# Side-chain replacements in a minibinder against a Legionella response regulator receiver

The target is a response regulator receiver from Legionella.

Target sequence: MAKLLSFLVIDSSLSARVIMRWHFTALDYHLDMAWNLESAQDRVSMKHYDFILMDIDLKEVYLIDEFKKSSPLNKESQVIYLASSQAKTVIKPGEKKVLVLPKPLTKNDTLKMIDYLKTVNESRK

Starting binder sequence: MKKEEKLKKIFIKAMGEIFKYVFGKSMEKKAQKKFKKLIEKYNISAEKLPNLFGDREQFLQLAEEIKEEFGSEEGIEEFEEELEKIIKELKKEP

In silico complex, binder last:
């Protein structure tokens, strides 16, 4: 079943990425890391991710949809945005609701997110 | 030696190896000394420390990523700042 959910985080903050990986590892999930879209290109060219967690404050954030679509292995990956202190929703006209989560995620928040994403992934079969 | 002290020594040694790999041999002991002080300052439980590195493969991958991201003249200060943030965040977790 959904134990094979795969995650990539794109965030310029090493501390944010390492703490998130620590929570993911405690829940038996692996979190791949990138600090910009260039480094993320290396990851997405080699592996499929069910979910890509994107720092909403990264200046390249406006390129994420084209980045995802240009990746043969990740065209269907779902983007989840991470917001630091103040949630600012990025809504594209004509697009479905975009999921935005506060960072840093606690361990409990990470668990709740993963449990929710399992249901989202099941509905997308 | 208590399990806690053994785990702290292993972690401090690993941080020294990362600094040596990324910034050069002269930084190894300086980093170990600094990181030991940070662990003591924030009273971090040694049991939290090993999960940051993962297994050997994950550790080597992390070291390469750190070198790729921070391996410049100004990178060492940025990396040290990020390490202190990591330590502070570990303190907040139960």
């Amino acid at each position: 079943m959904a134990k094979l959910l795969s995650f990539l985080v794109i965030d310029s903050s090493l501390s944010a990425r390492v703490i998130m990986r620590w929570h993911f590892t405690a829940l038996d999930y692996h979190l791949d890391m990138a600090w910009n879209l260039e480094s993320a290109q290396d990851r997405v060219s080699m592996k499929h991710y069910d979910f890509i967690l994107m720092d909403i404050d990264l200046k390249e954030v406006y390129l994420i949809d084209e980045f995802k679509k240009s990746s043969p292995l990740n065209k269907e990956s779902q983007v989840i945005y991470l917001a630091s202190s103040q949630a600012k929703t990025v809504i594209k006209p004509g697009e479905k609701k975009v999921l935005v989560l506060p960072k840093p995620l606690t361990k409990n928040d990470t668990l709740k997110m993963i449990d929710y994403l399992k249901t989202v992934n099941e509905s997308r079969k | 030696m208590k399990k806690e002290e053994k785990l702290k020594k292993i972690f401090i040694k690993a941080m020294g190896e990362i600094f040596k790999y990324v910034f050069g041999k002269s930084m190894e002991k300086k980093a170990q000394k600094k990181f030991k002080k940070l662990i003591e300052k924030y009273n971090i439980s040694a049991e939290k420390l090993p999960n940051l590195f993962g297994d050997r493969e994950q550790f080597l991958q992390l070291a390469e990523e750190i070198k790729e991201e921070f391996g410049s003249e100004e990178g060492i200060e940025e990396f040290e700042e990020e390490l202190e943030k990591i330590i502070k965040e570990l303190k907040k977790e139960p």

Every structure and effect described here comes from a model's prediction of the interface, not from measurement.

## 1. Leu62Phe + Ile86Glu

Binder Leu62, in helix 3, grazes target Met33, while Ile86, in helix 4, rests against target Ser15 and Val18. What does replacing both do?

Result: Computed binding drops sharply, and the model cannot place the binder reliably. A charge beside nonpolar target Val18 may be costly, though the bulkier Phe62 could also contribute.

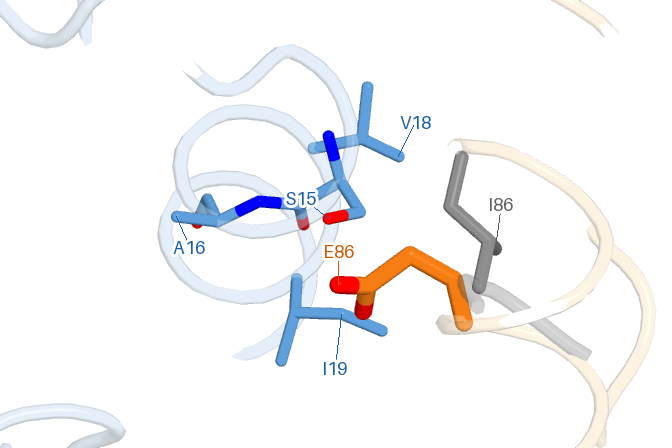
Ile86Glu on the earlier design's pose, with the old side chain gray, the new one orange and target Ser15, Val18 and Ile19 blue. These views use one predicted model apiece and draw its polar contacts as dashes; a bond that most other predictions lack is treated as absent in the text.

## 2. Gln58Leu + Phe70Ile

In binder helix 3, Gln58 brushes target His30 and Phe70 lies against target Leu14. How do aliphatic side chains fare here?

Result: The variant scores far below the starting design. With no dependable pose, contacts cannot show which replacement is responsible.

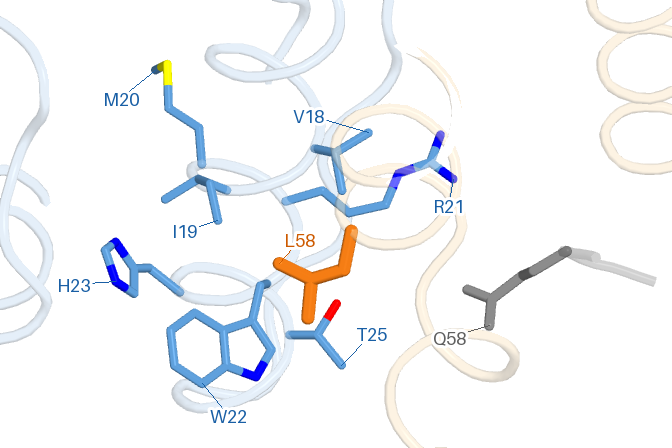
Gln58Leu on the earlier design's pose, near target Arg21, Trp22 and Thr25.

## 3. Phe70Tyr + Glu89Phe

Binder Phe70 touches target Leu14, and Glu89, in helix 4, touches target Ile19. What follows from a hydroxyl on the first and a ring at the second?

Result: Computed binding goes up, making this the current lead. Tyr70 stays on target Leu14, while Phe89 meets target Ile19, Trp22 and His23. A ring probably suits this largely nonpolar patch better than a carboxylate, although neither replacement is tested alone.

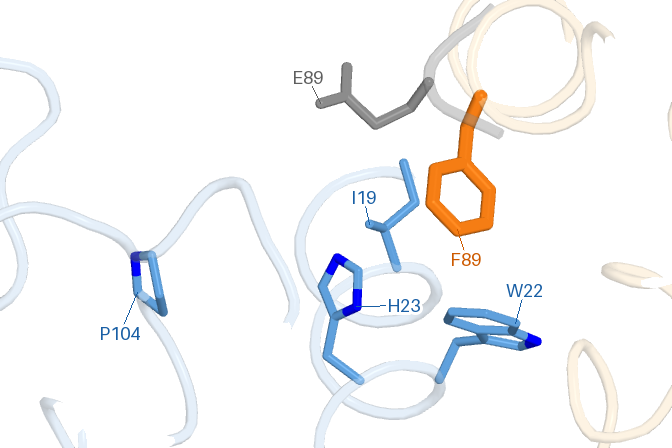
Glu89Phe with target Ile19, Trp22, His23 and Pro104.

## 4. Asp55Ile

Binder Asp55, in helix 3, has no consistent contact with the target. Does isoleucine make a difference?

Result: The calculation favors this variant, which becomes the current lead. Ile55 settles against target Trp22, suggesting a benefit from covering the indole with a nonpolar group. Binder Gln61 also gains a hydrogen bond to target Arg21, and Leu62 meets target Arg21 and Met33, while binder Lys48 leaves target Trp22.

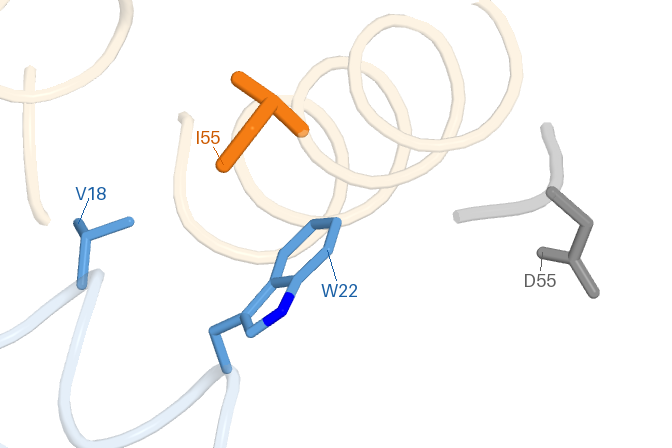
Asp55Ile beside target Val18 and Trp22, with the old binder laid onto the new pose.

## 5. Asn51Glu + Gln58Glu

In helix 3 of the current lead, Asn51 touches target Trp22 and Gln58 touches target Arg21. What if both amides become acids?

Result: Computed binding falls steeply, and no reliable pose emerges. The added negative charge may be poorly tolerated despite the nearby arginine.

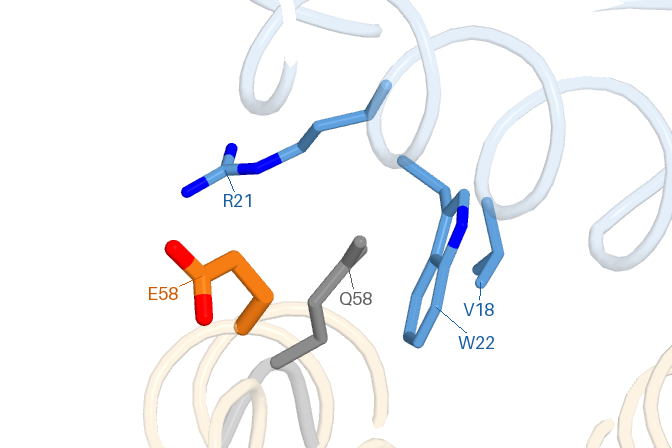
Gln58Glu on the earlier design's pose, near target Val18, Arg21 and Trp22.

## 6. Arg56Met + Phe79Val

Binder Arg56, in helix 3, makes no lasting target contact, and Phe79, in helix 4, leans on target Leu14. How do methionine and valine compare?

Result: This variant scores above the current lead and takes its place. Met56 has no steady partner either, and Val79 keeps target Leu14. Binder Phe59 now reaches that leucine too, and Gln58 hydrogen-bonds to target Arg21 and Thr25. The smaller valine may let the helices settle closer, but its effect cannot be separated from that of Met56.

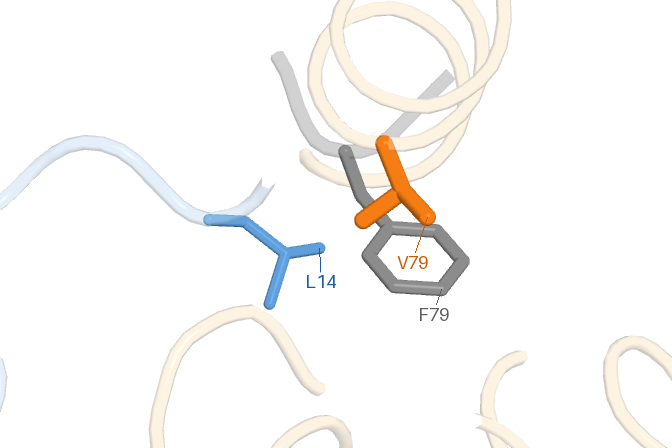
Phe79Val beside target Leu14.

## 7. Gln58Glu + Glu65Phe

Binder Gln58 hydrogen-bonds to target Arg21 and Thr25, and Glu65, also in helix 3, forms a salt bridge with target Arg43. What happens when one gains a charge and the other loses it?

Result: The calculation strongly disfavors the pair. The pose shifts, with Glu58 bridging to target Arg21, Phe65 meeting target Trp35, and Ile55 leaving target Trp22. The new contacts apparently cannot make up for the original polar network.

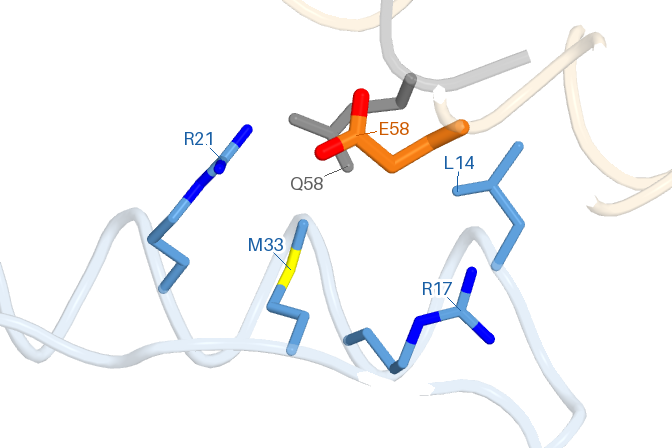
Gln58Glu near target Leu14, Arg21 and Met33, with the old binder laid onto the new pose.

## 8. Glu65Tyr

Binder Glu65 pairs with target Arg43. What does an aromatic replacement do on its own?

Result: Computed binding goes far down, leaving the pose uncertain. Both rings tried here remove the charge and add bulk, so the site probably prefers the slimmer, acidic side chain.

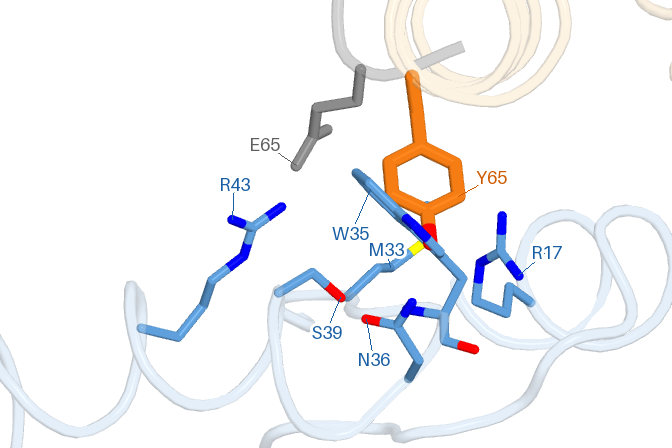
Glu65Tyr on the earlier design's pose, near target Arg17, Trp35 and Arg43.

## 9. Gln58Leu + Glu69Met

Binder Gln58 bonds to target Arg21 and Thr25. Further along helix 3, Glu69 forms a salt bridge with target Arg17 and touches target Trp35. How do nonpolar replacements fare?

Result: They score far below the current lead. Leu58 only skims the target, Met69 keeps target Trp35 but loses the salt bridge, and binder Ile55 and Phe59 lose packing. Polar links may hold this helix in place.

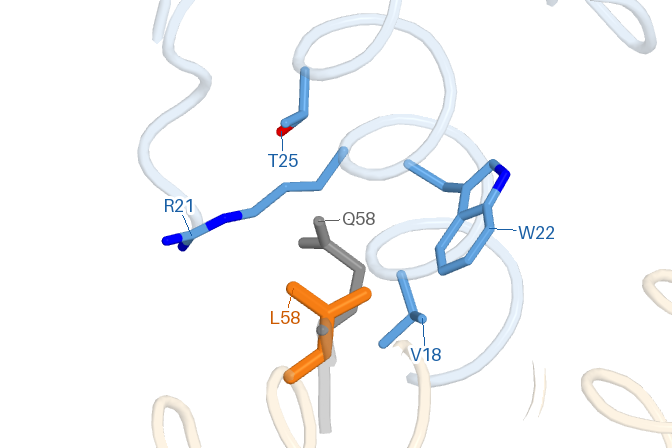
Gln58Leu with target Val18, Arg21, Trp22 and Thr25.

## 10. Glu82Val

Binder Glu82, in helix 4, hydrogen-bonds to target Ser13 and Ser15 and to the backbone of target Leu14 and Ser15. What does valine do here?

Result: Computed binding goes down sharply. Val82 still touches target Leu14 and Ser15, but the hydrogen bonds vanish. The carboxylate likely caps the start of the target helix, where backbone NH groups need acceptors.

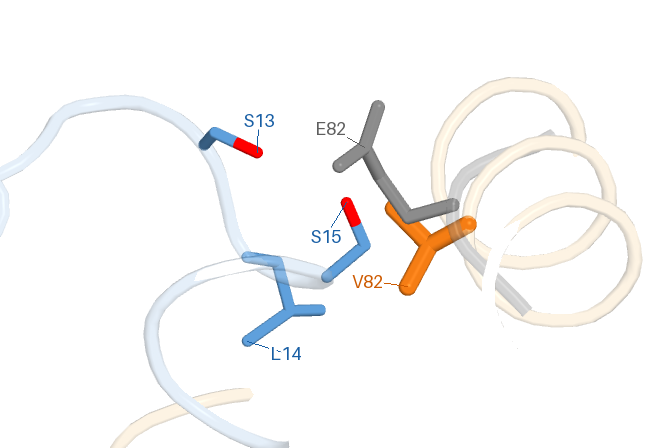
Glu82Val with target Ser13, Leu14 and Ser15.

## 11. Asn51Met + Glu82Ile

Binder Asn51 rests on target Trp22, and Glu82 bonds to target Ser13 through Ser15. What if both become hydrophobic?

Result: The variant is heavily disfavored by the calculation. Both new side chains keep the old packing, but Ile82 makes no hydrogen bonds. As with valine, that loss is the likely cause.

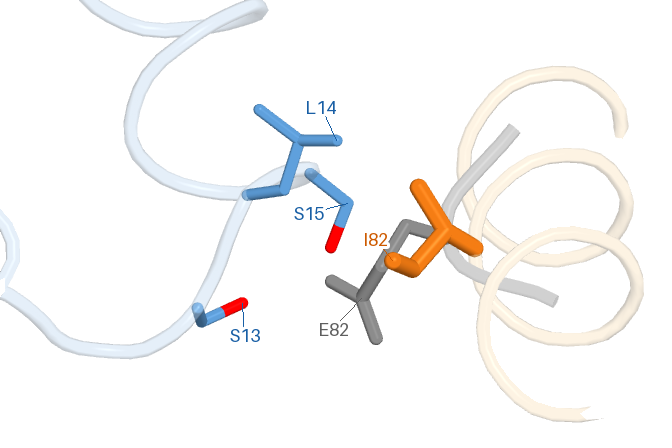
Glu82Ile with target Ser13, Leu14 and Ser15.

## 12. Asn51Glu + Gln58Glu

Binder Asn51 still touches target Trp22, while Gln58 has gained hydrogen bonds to target Arg21 and Thr25 since variant 5. How does the same pair fare in this setting?

Result: It again scores far below the current lead. Glu51 stays on target Trp22, and Glu58 bridges to target Arg21 and bonds to target Thr25, so local contacts do not explain the drop. Binder Glu82 and Glu93 lose bonds to the backbone of target Leu14 and Lys107, respectively, which may matter.

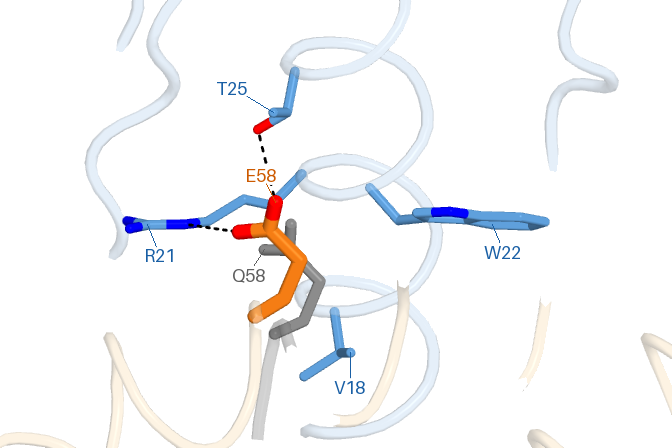
Gln58Glu with target Arg21, Trp22 and Thr25.

## 13. Glu57Gly

Binder Glu57, in helix 3, has no regular partner on the target. Does removing its side chain matter?

Result: Computed binding is essentially unchanged, and the current lead stays. Gly57 also lacks steady target contact, which probably explains the indifference.

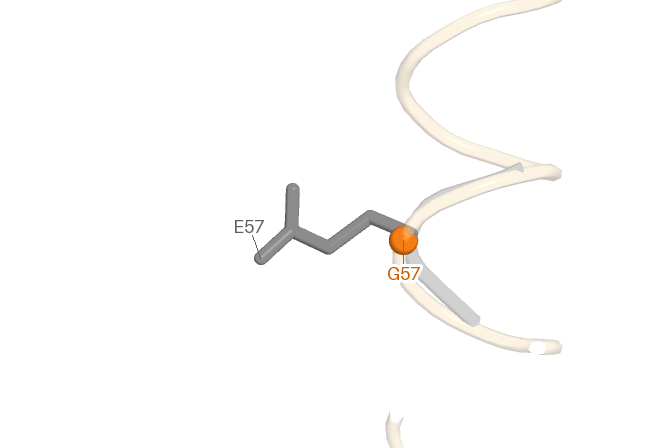
Glu57Gly, with no target residue close enough to draw.

## 14. Phe89Pro

Binder Phe89 now sits against target Ile19 and Pro104. What does proline do in its place?

Result: The calculation strongly disfavors it and finds no trustworthy pose. Proline removes the aromatic surface and may also distort helix 4.

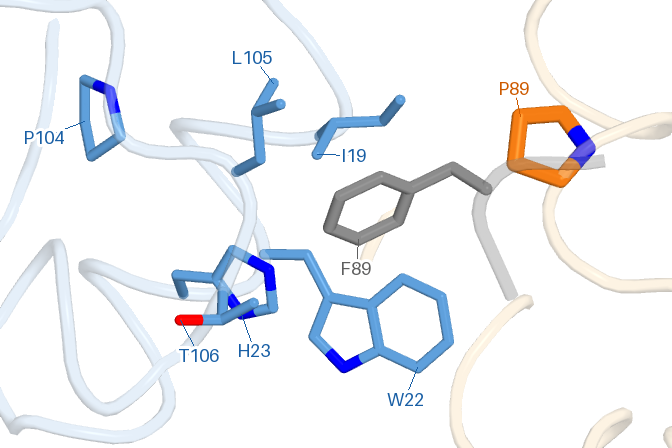
Phe89Pro with target Ile19, Trp22, His23 and Pro104.

## 15. Glu82Val + Ile86Leu

Binder Glu82 bonds to target Ser13 through Ser15, and Ile86 covers target Ser15, Val18 and Ile19. How does this combination score?

Result: It lands far below the current lead, without a reliable pose. Glu82Val is already very costly alone, so little can be concluded about Leu86.

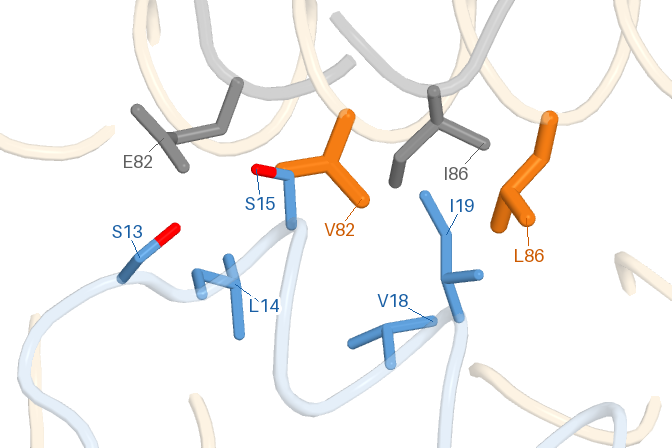
Glu82Val + Ile86Leu with target Ser13, Leu14, Ser15, Val18 and Ile19.

## 16. Glu68Val + Glu69Val

Both helix 3 glutamates touch target Trp35. Glu68 lies near the like-charged target Asp42, and Glu69 pairs with target Arg17. What is the net effect of two valines?

Result: Computed binding goes down. Val68 loses steady target contact, while Val69 keeps target Trp35 without the salt bridge. Binder Glu65 picks up target Arg17, but this and any relief of repulsion apparently fall short of compensating.

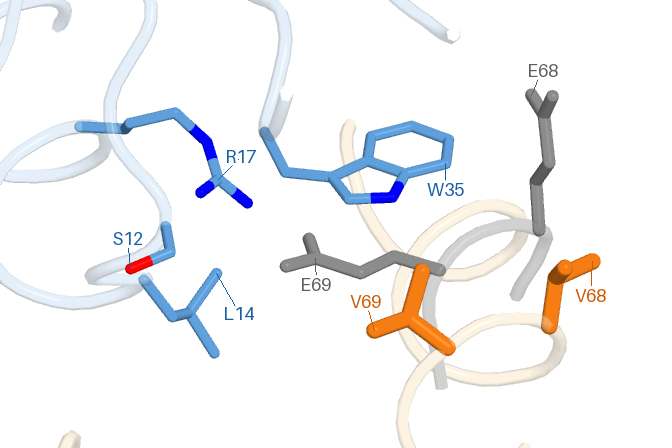
Glu68Val + Glu69Val with target Leu14, Arg17 and Trp35.

## What the predictions favor

The best design is variant 6, which carries Asp55Ile + Arg56Met + Phe70Tyr + Phe79Val + Glu89Phe. Its computed binding is far above that of the start, and its interface is predicted with confidence.

Final binder sequence: MKKEEKLKKIFIKAMGEIFKYVFGKSMEKKAQKKFKKLIEKYNISAEKLPNLFGIMEQFLQLAEEIKEEYGSEEGIEEVEEELEKIIKFLKKEP

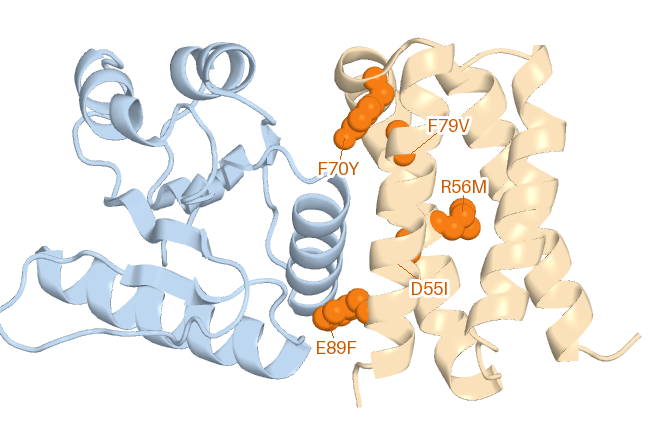
The final complex, with the target pale blue, the binder pale orange and side chains that differ from the start as orange spheres.

The predictions favor largely nonpolar side chains on binder helices 3 and 4 covering target Leu14, Val18, Ile19 and Trp22. Binder Ile55, Phe59, Ile66, Tyr70, Val79, Ile86, Phe89 and Leu90 provide this cover, with Ile55 the only gain shown in isolation.

Around that patch, they favor specific polar partners: binder Glu82 for target Ser13 through Ser15, Glu65 for target Arg43, Glu69 for target Arg17, and neutral Gln58 for target Arg21 and Thr25. Single replacements support the first two, while the others rest on paired changes.

The calculations argue against making these polar positions hydrophobic and against proline at binder position 89. Less certainly, they also disfavor glutamate at binder positions 58 and 86.